The surface covered by this antibody Fv, on a bacterial helix-turn-helix domain-containing protein, took in the end of a helix, the loop and strand beyond it, and a stretch near the C terminus. All structures and outcomes here were computed, and no affinity was measured.

Target: MTEHTQNTIQTKKALTVNEASEYTGIGRNNLRKLITWQKIPVIRIGNKILIRSEVLDQFLKKNEGHNLKNKYEVIAV

Starting design: VH: EVQLVQSGPELKKPGASVKVSCKASGYTFTTYEINWVRQAPGQGLEWMGWISTEFGITTYADDFKGRFVFSLDTSVSTAYLQISSLKAEDTAVYYCERHNNVVNWGQGTLVTVSS VL: DIQVTQSPSSLSASVGDRVTITCITSTDIDSLLNWYQQKPGKVPKLLISGKNTLQPGVPSRFSGSGSGTDFTLTISSLQPEDVATYYCLQLKGDTATFGQGTKVEIK

Predicted complex (target, then binder):
């Protein structure tokens, strides 16, 4: 198991929900809702959820100016 | 071509249960949520709630918390609405609707509840 | 749930008339309001999303406006094919609420 640093998180291709929260600044609960609302595609490994950093970058870009608390305002990627 | 095909009309007695199906085709079923909408004869549209097709997580409008249950069988790309303890006022057309970036409606399923 | 009051419940107008339909919501909905048309015996059709974005294939005589809690659908020149019931749908948060509907008929 490699040790995690801030730089390691920033360079990872696939992030856990906690790591994606740190990466994006979106709170963990809101991020889980966005995933449940099927706005952010995920990779599942059993019960584990991973999100590609490229997907998160695209998501943030597409949703500039949008309130991520409003399900029907959020643009899915 | 995206299609949502619903099960046929149902005639039920009060106290019975019914399960309406909504089979999706023309897209990857687990990428888009399914909403349910009710319309009683001669009445307006009522939004009932939605189900996440990837996770099975549900949200119900206040008036539909209780006897109304959304479920899925992803192996056959099908969403279900189950209504228990049927009442006469449940007589309505029930629509499924795919809602994510684009909107598609099923054709509706008439459920008639009468003694 | 956010309440939506739609008015009028019905109206009758002549071909060519300007028609307006109003929805008032119980709280500010961030302009997250759609308009639907339902012709007799048909499934609902989305006309306008986000209060004022006209959907592809919808005639330009349909327009939406409003903000906060007050929203309006306008048909600038009523045509015979516009006979239908119209619904607004508020979409704030992760739930939604339809207005009661407005039945539009030709005199």
């Amino acid at each position: 198991m490699t040790e995690h640093t801030q730089n390691t998180i920033q360079t990872k291709k696939a992030l856990t929900v906690n790591e994606a929260s740190e990466y994006t600044g979106i709170g963990r609960n809101n991020l889980r809702k966005l995933i449940t609302w099927q706005k952010i595609p995920v990779i599942r490994i059993g019960n584990k959820i991973l999100i590609r950093s490229e997907v998160l970058d695209q998501f943030l870009k597409k949703n500039e100016g949008h309130n991520l608390k409003n399900k029907y305002e959020v643009i899915a990627v | 071509e995206v299609q949502l095909v619903q099960s046929g009309p149902e005639l039920k007695k009060p106290g019975a249960s019914v399960k309406v199906s909504c089979k999706a085709s023309g897209y990857t079923f687990t990428t888009y949520e399914i909403n349910w909408v009710r319309q009683a004869p001669g009445q307006g549209l009522e939004w009932m709630g939605w189900i996440s097709t990837e996770f099975g997580i549900t949200t119900y409008a206040d008036d539909f918390k209780g006897r109304f249950v959304f479920s899925l069988d992803t192996s056959v790309s099908t969403a279900y609405l189950q209504i228990s303890s049927l009442k006469a006022e449940d007589t309505a057309v029930y629509y499924c609707e795919r809602h994510n970036n684009v909107v598609n409606w099923g054709q509706g399923t008439l459920v008639t509840v009468s003694s | 749930d956010i309440q939506v009051t739609q008015s009028p419940s019905s109206l009758s107008a002549s071909v060519g008339d300007r028609v307006t339909i109003t929805c008032i919501t119980s709280t500010d909905i961030d302009s997250l309001l759609n308009w639907y048309q339902q012709k007799p015996g048909k499934v609902p059709k989305l006309l306008i999303s986000g209060k004022n974005t006209l959907q592809p294939g919808v005639p330009s005589r349909f327009s939406g406006s409003g903000s906060g809690t007050d929203f309006t659908l306008t048909i600038s020149s009523l045509q015979p094919e516009d006979v239908a019931t119209y619904y607004c749908l508020q979409l704030k948060g992760d739930t939604a609420t339809f207005g009661q509907g407005t039945k539009v008929e030709i005199k």

H: and L: mark the binder's heavy and light chains, each numbered sequentially, and unprefixed residues are the target's. Each mutant was built on and compared with the working design, the best so far.

## Mutant 1

H:Asn35→Asp, H:Glu54→Leu and L:Asp94→Thr changed a hydrogen-bond partner of Tyr72, a salt-bridge partner of Arg44, and a residue lying against Trp37 and Lys71. The prediction came out about level. H:Asp35 only grazed Tyr72, L:Thr94 kept the packing, and H:Leu54 lay along Arg44, retaining a backbone hydrogen bond. The salt bridge seemed dispensable.

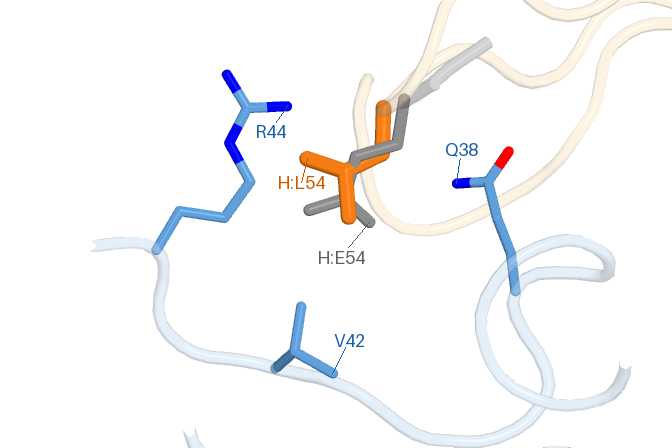
H:Glu54→Leu beside Gln38, Val42 and Arg44, with the old side chain gray, the new one orange and target residues blue. Here and below, any dashes link polar atoms that lie close in one sampled model; the text counts only contacts that most of the models share.

## Mutant 2

H:Thr30→Ile, H:Ser52→Gly and L:Gly93→Asp altered residues hydrogen-bonded to Gln38, the Thr36 backbone and the Lys71 backbone, respectively. This mutant came out far behind in the prediction, with no reliable binding geometry. Losing the serine hydroxyl may have contributed.

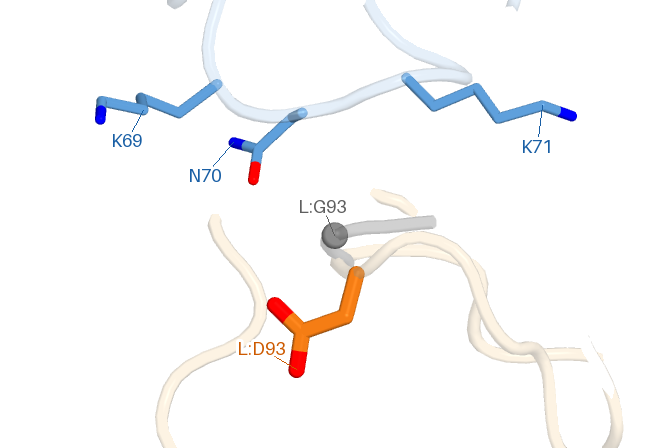
L:Gly93→Asp overlaid on the earlier pose, near Lys69, Asn70 and Lys71.

## Mutant 3

H:Glu33→Asn and H:Glu54→Asp changed the salt-bridge partners of Lys71 and Arg44, while L:Asp94→Tyr put a ring where aspartate had met Trp37 and Lys71. The modelled result fell far behind, and its pose was uncertain. Removing two negative charges beside Lys71 was a plausible cause.

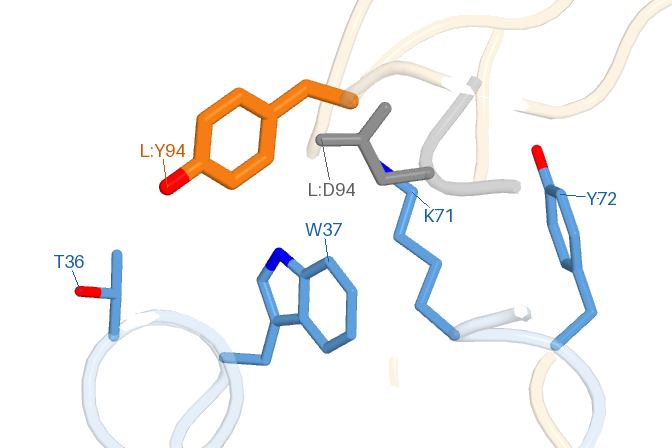
L:Asp94→Tyr with Thr36, Trp37, Lys71 and Tyr72.

## Mutant 4

H:Tyr32→Val and H:Asn101→Val replaced residues that brushed Gln38 and Ile75/Ala76, respectively, and H:Ser52→Ile removed the hydroxyl bonded to the Thr36 backbone. The prediction put the trio behind, without a dependable pose. Branched, nonpolar isoleucine may have suited that polar spot poorly.

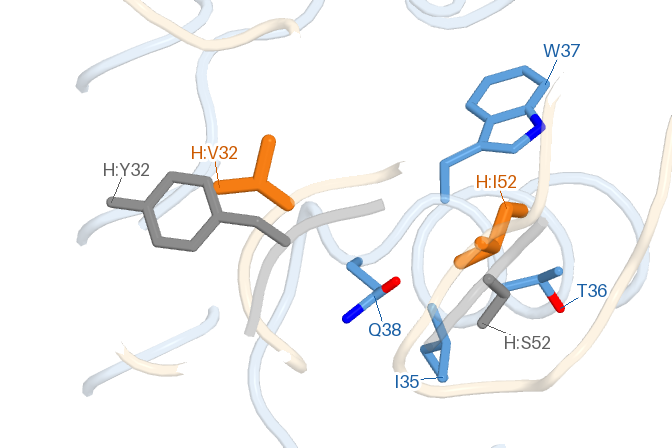
H:Ser52→Ile and H:Tyr32→Val overlaid on the earlier pose, beside Ile35, Thr36, Trp37 and Gln38.

## Mutant 5

H:Asn101→Asp added a charge near Ile75 and Ala76, and L:Leu91→Ser shortened a side chain resting on Tyr72. Together they came out far behind in the prediction. No trustworthy pose emerged, but serine would offer the aromatic ring little nonpolar surface.

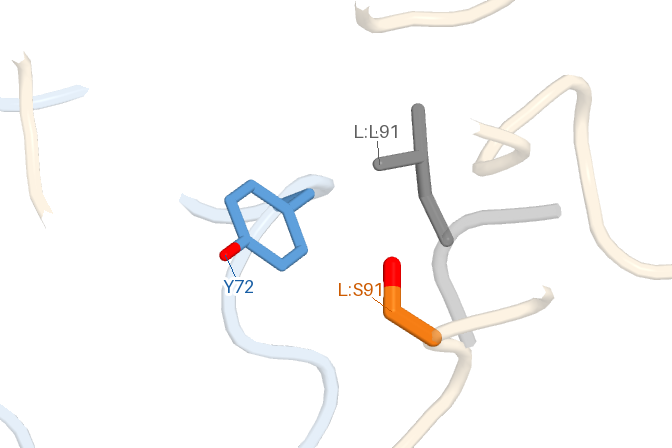
L:Leu91→Ser next to Tyr72.

## Mutant 6

H:Ile57→His changed a residue packed against Thr36, and L:Asp30→Gly removed a hydrogen-bond partner of Asn70. The computed standing hardly moved. Histidine still met Thr36 and glycine made no lasting contact, suggesting that the Asn70 bond mattered little.

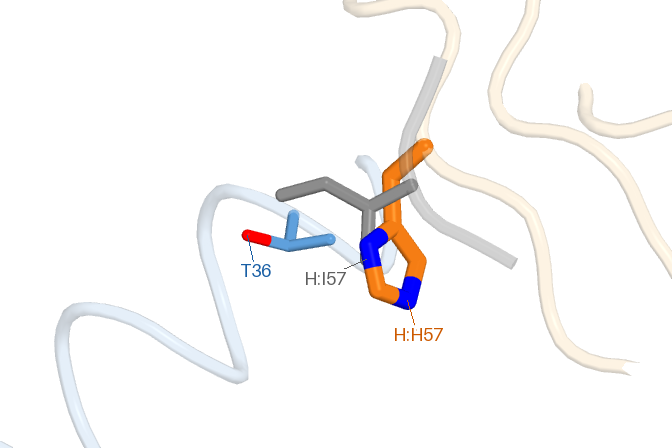
H:Ile57→His next to Thr36.

## Mutant 7

H:Thr30→Arg, H:Asn100→Met and L:Leu32→Arg replaced hydrogen-bond partners of Gln38 and Lys39 and a leucine lying against Asn70 and Glu73. This combination finished behind in the prediction. With its placement unresolved, contacts could not explain why.

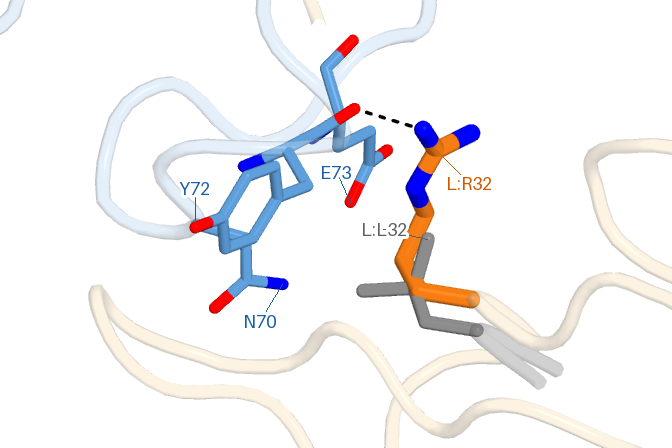
L:Leu32→Arg with Asn70, Tyr72 and Glu73.

## Mutant 8

H:Thr31→Ser trimmed a residue that skimmed Gln38, and L:Gly93→Asn added a side chain where the backbone bonded to that of Lys71. The prediction was essentially unchanged. H:Ser31 still skimmed Gln38, while L:Asn93 lost the bond and lightly touched Lys69 through Tyr72. Glycine was apparently not required.

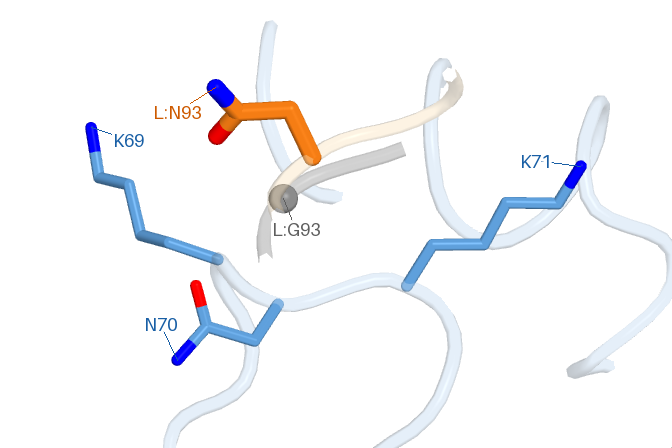
L:Gly93→Asn beside Lys69, Asn70 and Lys71.

## Mutant 9

H:Thr30→His, H:Asn35→Lys and L:Gly93→Ser altered residues hydrogen-bonded to Gln38, Tyr72 and Lys71, respectively. The mutant landed far behind in the prediction and lacked a credible pose. Aspartate had been tolerated at H:35, but a long, positive lysine may have been hard to accommodate beside Tyr72.

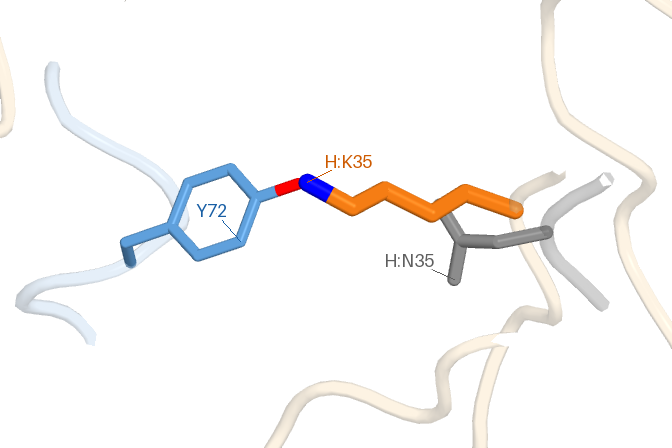
H:Asn35→Lys next to Tyr72.

## Mutant 10

H:Glu54→Asn neutralized the salt-bridge partner of Arg44, and L:Asp94→Glu lengthened the acid against Trp37 and Lys71. The pair came out ahead in the prediction and became the working design.

H:Asn54 kept its backbone bond to Arg44, bonded to the Ile35 backbone and packed against Gln38, although H:Phe55 lost touch with Thr36. L:Glu94 kept its packing and formed a salt bridge with Lys33, probably thanks to its extra methylene. Either substitution could have supplied the gain.

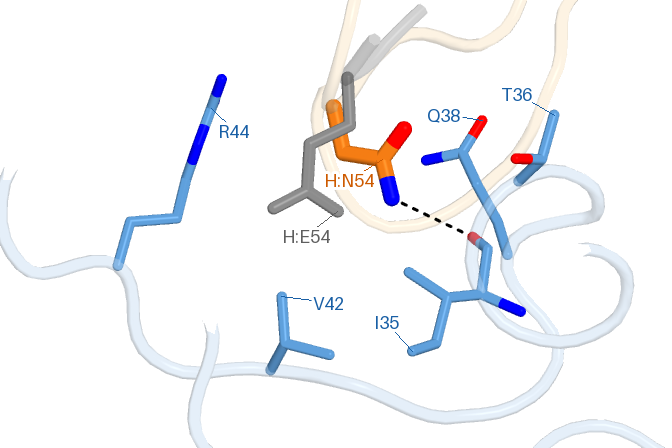
H:Glu54→Asn among Ile35, Thr36, Gln38, Val42 and Arg44.

## Mutant 11

H:Glu33→Asp shortened the acid that paired with Lys71 and bonded through its backbone to Gln38. H:Ser52→Asn and L:Thr95→Ile changed residues resting on Gln38 and grazing Tyr72. The prediction left this mutant far behind, with no settled pose. Aspartate may have been too short to reach Lys71.

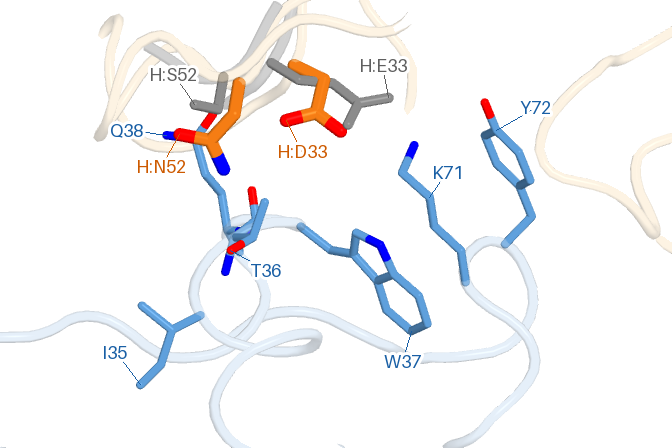
H:Glu33→Asp and H:Ser52→Asn overlaid on the earlier pose, near Ile35 through Gln38, Lys71 and Tyr72.

## Mutant 12

H:Asn54→Ile replaced the amide contacting Ile35, Gln38 and Arg44, and L:Leu91→Val shortened the leucine on Tyr72. These came out behind in the prediction. H:Ile54 held on to Gln38 and Arg44 but lost the Ile35 bond, H:Phe55 regained Thr36, and L:Val91 still met Tyr72. The missing bond or a poorer fit against the ring could have been responsible.

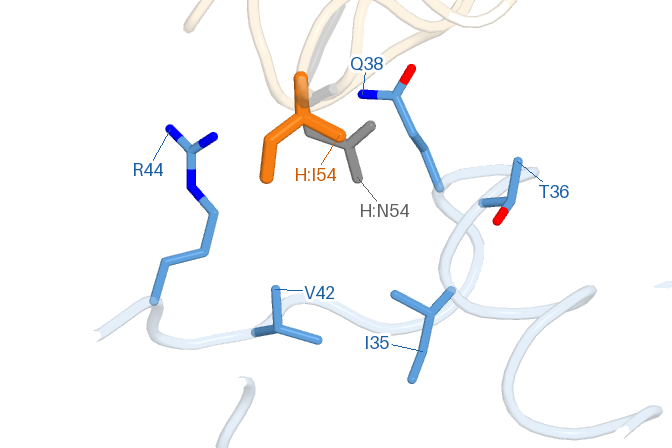
H:Asn54→Ile among Ile35, Thr36, Gln38, Val42 and Arg44.

## Mutant 13

H:Glu33→Thr removed the charge facing Lys71, and H:Thr53→Ser took a methyl from a residue doubly hydrogen-bonded to Gln38. The computed outcome was far behind, and no pose could be trusted. Every mutant lacking H:Glu33 had fared this way, implicating its salt bridge, although none changed it alone.

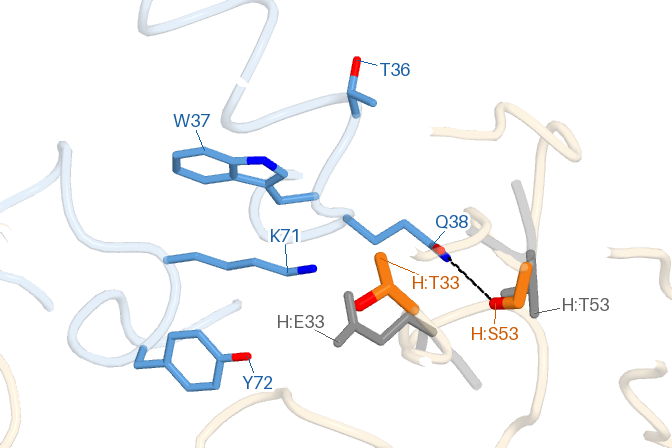
H:Glu33→Thr and H:Thr53→Ser with Thr36, Trp37, Gln38, Lys71 and Tyr72.

## Mutant 14

H:Tyr32→Arg and L:Leu32→Arg placed positive charges where tyrosine had brushed Gln38 and leucine had met Asn70 and Glu73. The prediction showed no real difference. H:Arg32 grazed Gln38 and Val77, L:Arg32 kept only Asn70, and H:Asn100 picked up Ala76. Both positions seemed permissive, shifting suspicion for mutant 7 toward its heavy-chain substitutions.

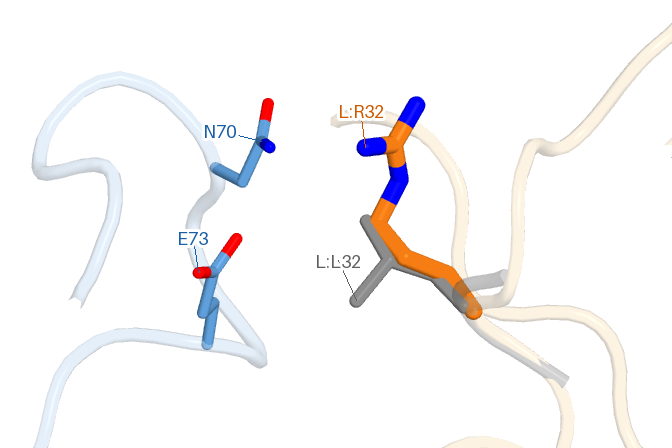
L:Leu32→Arg beside Asn70 and Glu73.

## Mutant 15

H:Thr31→Arg and L:Asp30→Gly replaced residues in faint contact with Gln38 and Asn70, and H:Ser52→Asn enlarged one resting on Gln38. This mutant came out far ahead in the prediction and was carried forward as the working design.

H:Arg31 stretched across Pro41 and hydrogen-bonded to the backbone of the terminal Val77. H:Asn52 bonded to the Thr36 backbone while still touching Gln38, and H:Asn54 traded its Ile35 and Gln38 contacts for another bond to Arg44. L:Gly30 made no lasting contact. The longer polar side chains probably helped by reaching exposed backbone, though neither was tested alone. H:Asn52 had also been in mutant 11, whose setback therefore more likely came from its other substitutions.

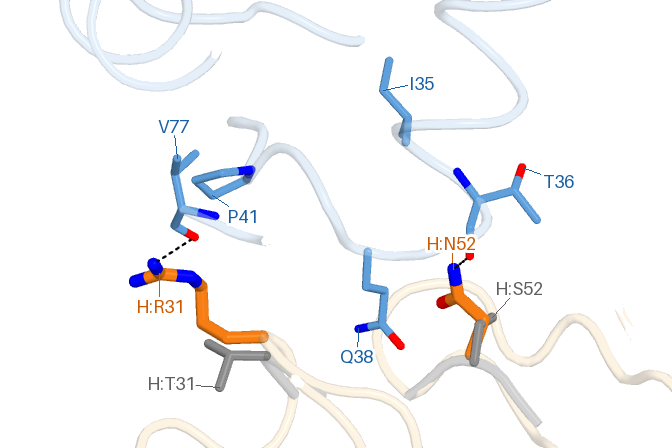
H:Ser52→Asn and H:Thr31→Arg with Ile35, Thr36, Gln38, Pro41 and Val77.

## Mutant 16

H:Phe55→Arg replaced a ring lying on Val42, Arg44 and Ile49, and L:Leu91→Ile moved the branch point of the side chain on Tyr72. The prediction dropped far behind. The pose shifted, and H:Arg55 sat close to Arg44, suggesting charge repulsion. L:Ile91 still touched Tyr72, but H:Asn54 lost its backbone bond to Arg44 and L:Glu94 its packing on Lys71.

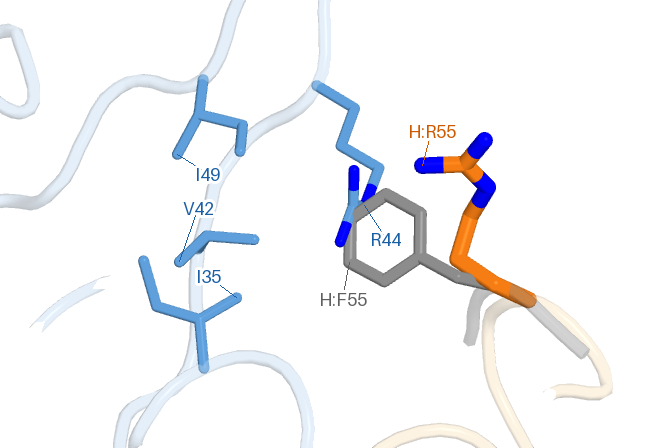
H:Phe55→Arg among Ile35, Val42, Arg44 and Ile49.

## Mutant 17

H:Tyr32→Ser removed a ring that only skimmed Gln38, and L:Leu33→Val shortened a residue with no persistent target contact. The mutant came out ahead in the prediction and took over as the working design. H:Ser32 likewise skimmed Gln38 and L:Val33 made no stable contact, so the contacts did not explain the gain.

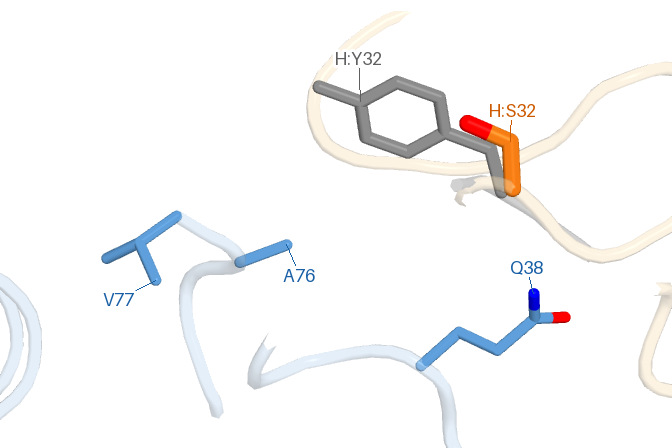
H:Tyr32→Ser near Gln38, Ala76 and Val77.

## Mutant 18

H:Phe55→Trp enlarged the ring on Val42, Arg44 and Ile49, and L:Thr95→Ala changed a residue whose backbone now bonded to Tyr72. In the prediction, the pair came out behind. Tryptophan kept those contacts and added Ile35, while alanine lost its hold on the target. The lost bond may have outweighed the extra packing, or the larger ring may have fitted less well.

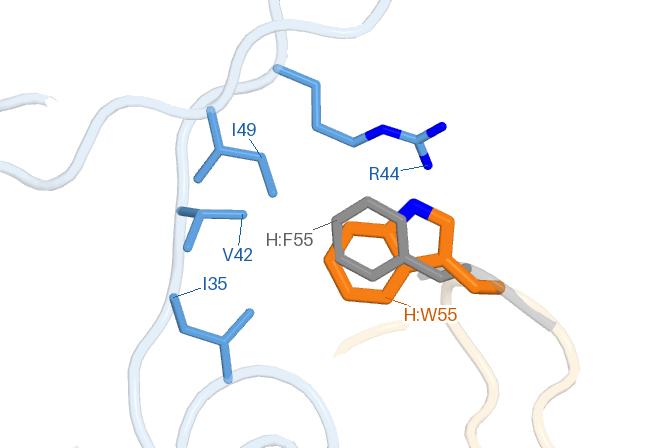
H:Phe55→Trp among Ile35, Val42, Arg44 and Ile49.

## What the target wants

Mutant 17 was the best overall, far ahead of the start in the prediction and with a confidently modelled interface. It carried H:Thr31→Arg, H:Tyr32→Ser, H:Ser52→Asn, H:Glu54→Asn, L:Asp30→Gly, L:Leu33→Val and L:Asp94→Glu.

Final design: VH: EVQLVQSGPELKKPGASVKVSCKASGYTFTRSEINWVRQAPGQGLEWMGWINTNFGITTYADDFKGRFVFSLDTSVSTAYLQISSLKAEDTAVYYCERHNNVVNWGQGTLVTVSS VL: DIQVTQSPSSLSASVGDRVTITCITSTDIGSLVNWYQQKPGKVPKLLISGKNTLQPGVPSRFSGSGSGTDFTLTISSLQPEDVATYYCLQLKGETATFGQGTKVEIK

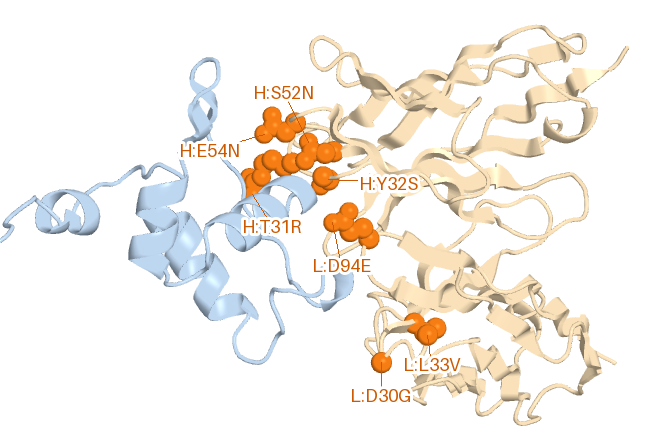
The whole final complex, with the target pale blue, the binder pale orange and side chains that differ from the start as orange spheres.

Because substitutions always came in groups, preferences at single positions remained inferences. The predictions favored long acids facing the target's lysines, H:Glu33 for Lys71 and L:Glu94 for Lys33. They also favored a polar network: H:Thr30 and H:Thr53 bonded to Gln38, H:Asn52 to the Thr36 backbone, H:Asn54 to Arg44, and H:Arg31 to the Val77 backbone. Nonpolar packing came from H:Trp50 on Trp37 and Lys71, H:Phe55 on Val42, Arg44 and Ile49, and L:Leu91 on Tyr72, which L:Thr95 also held through its backbone.

The predictions argued against shortening or neutralizing H:Glu33, placing positive charge at H:35 or H:55, replacing H:Thr30 or L:Leu91, and putting glycine or isoleucine at H:52. They left more freedom at H:57, L:30 and L:32.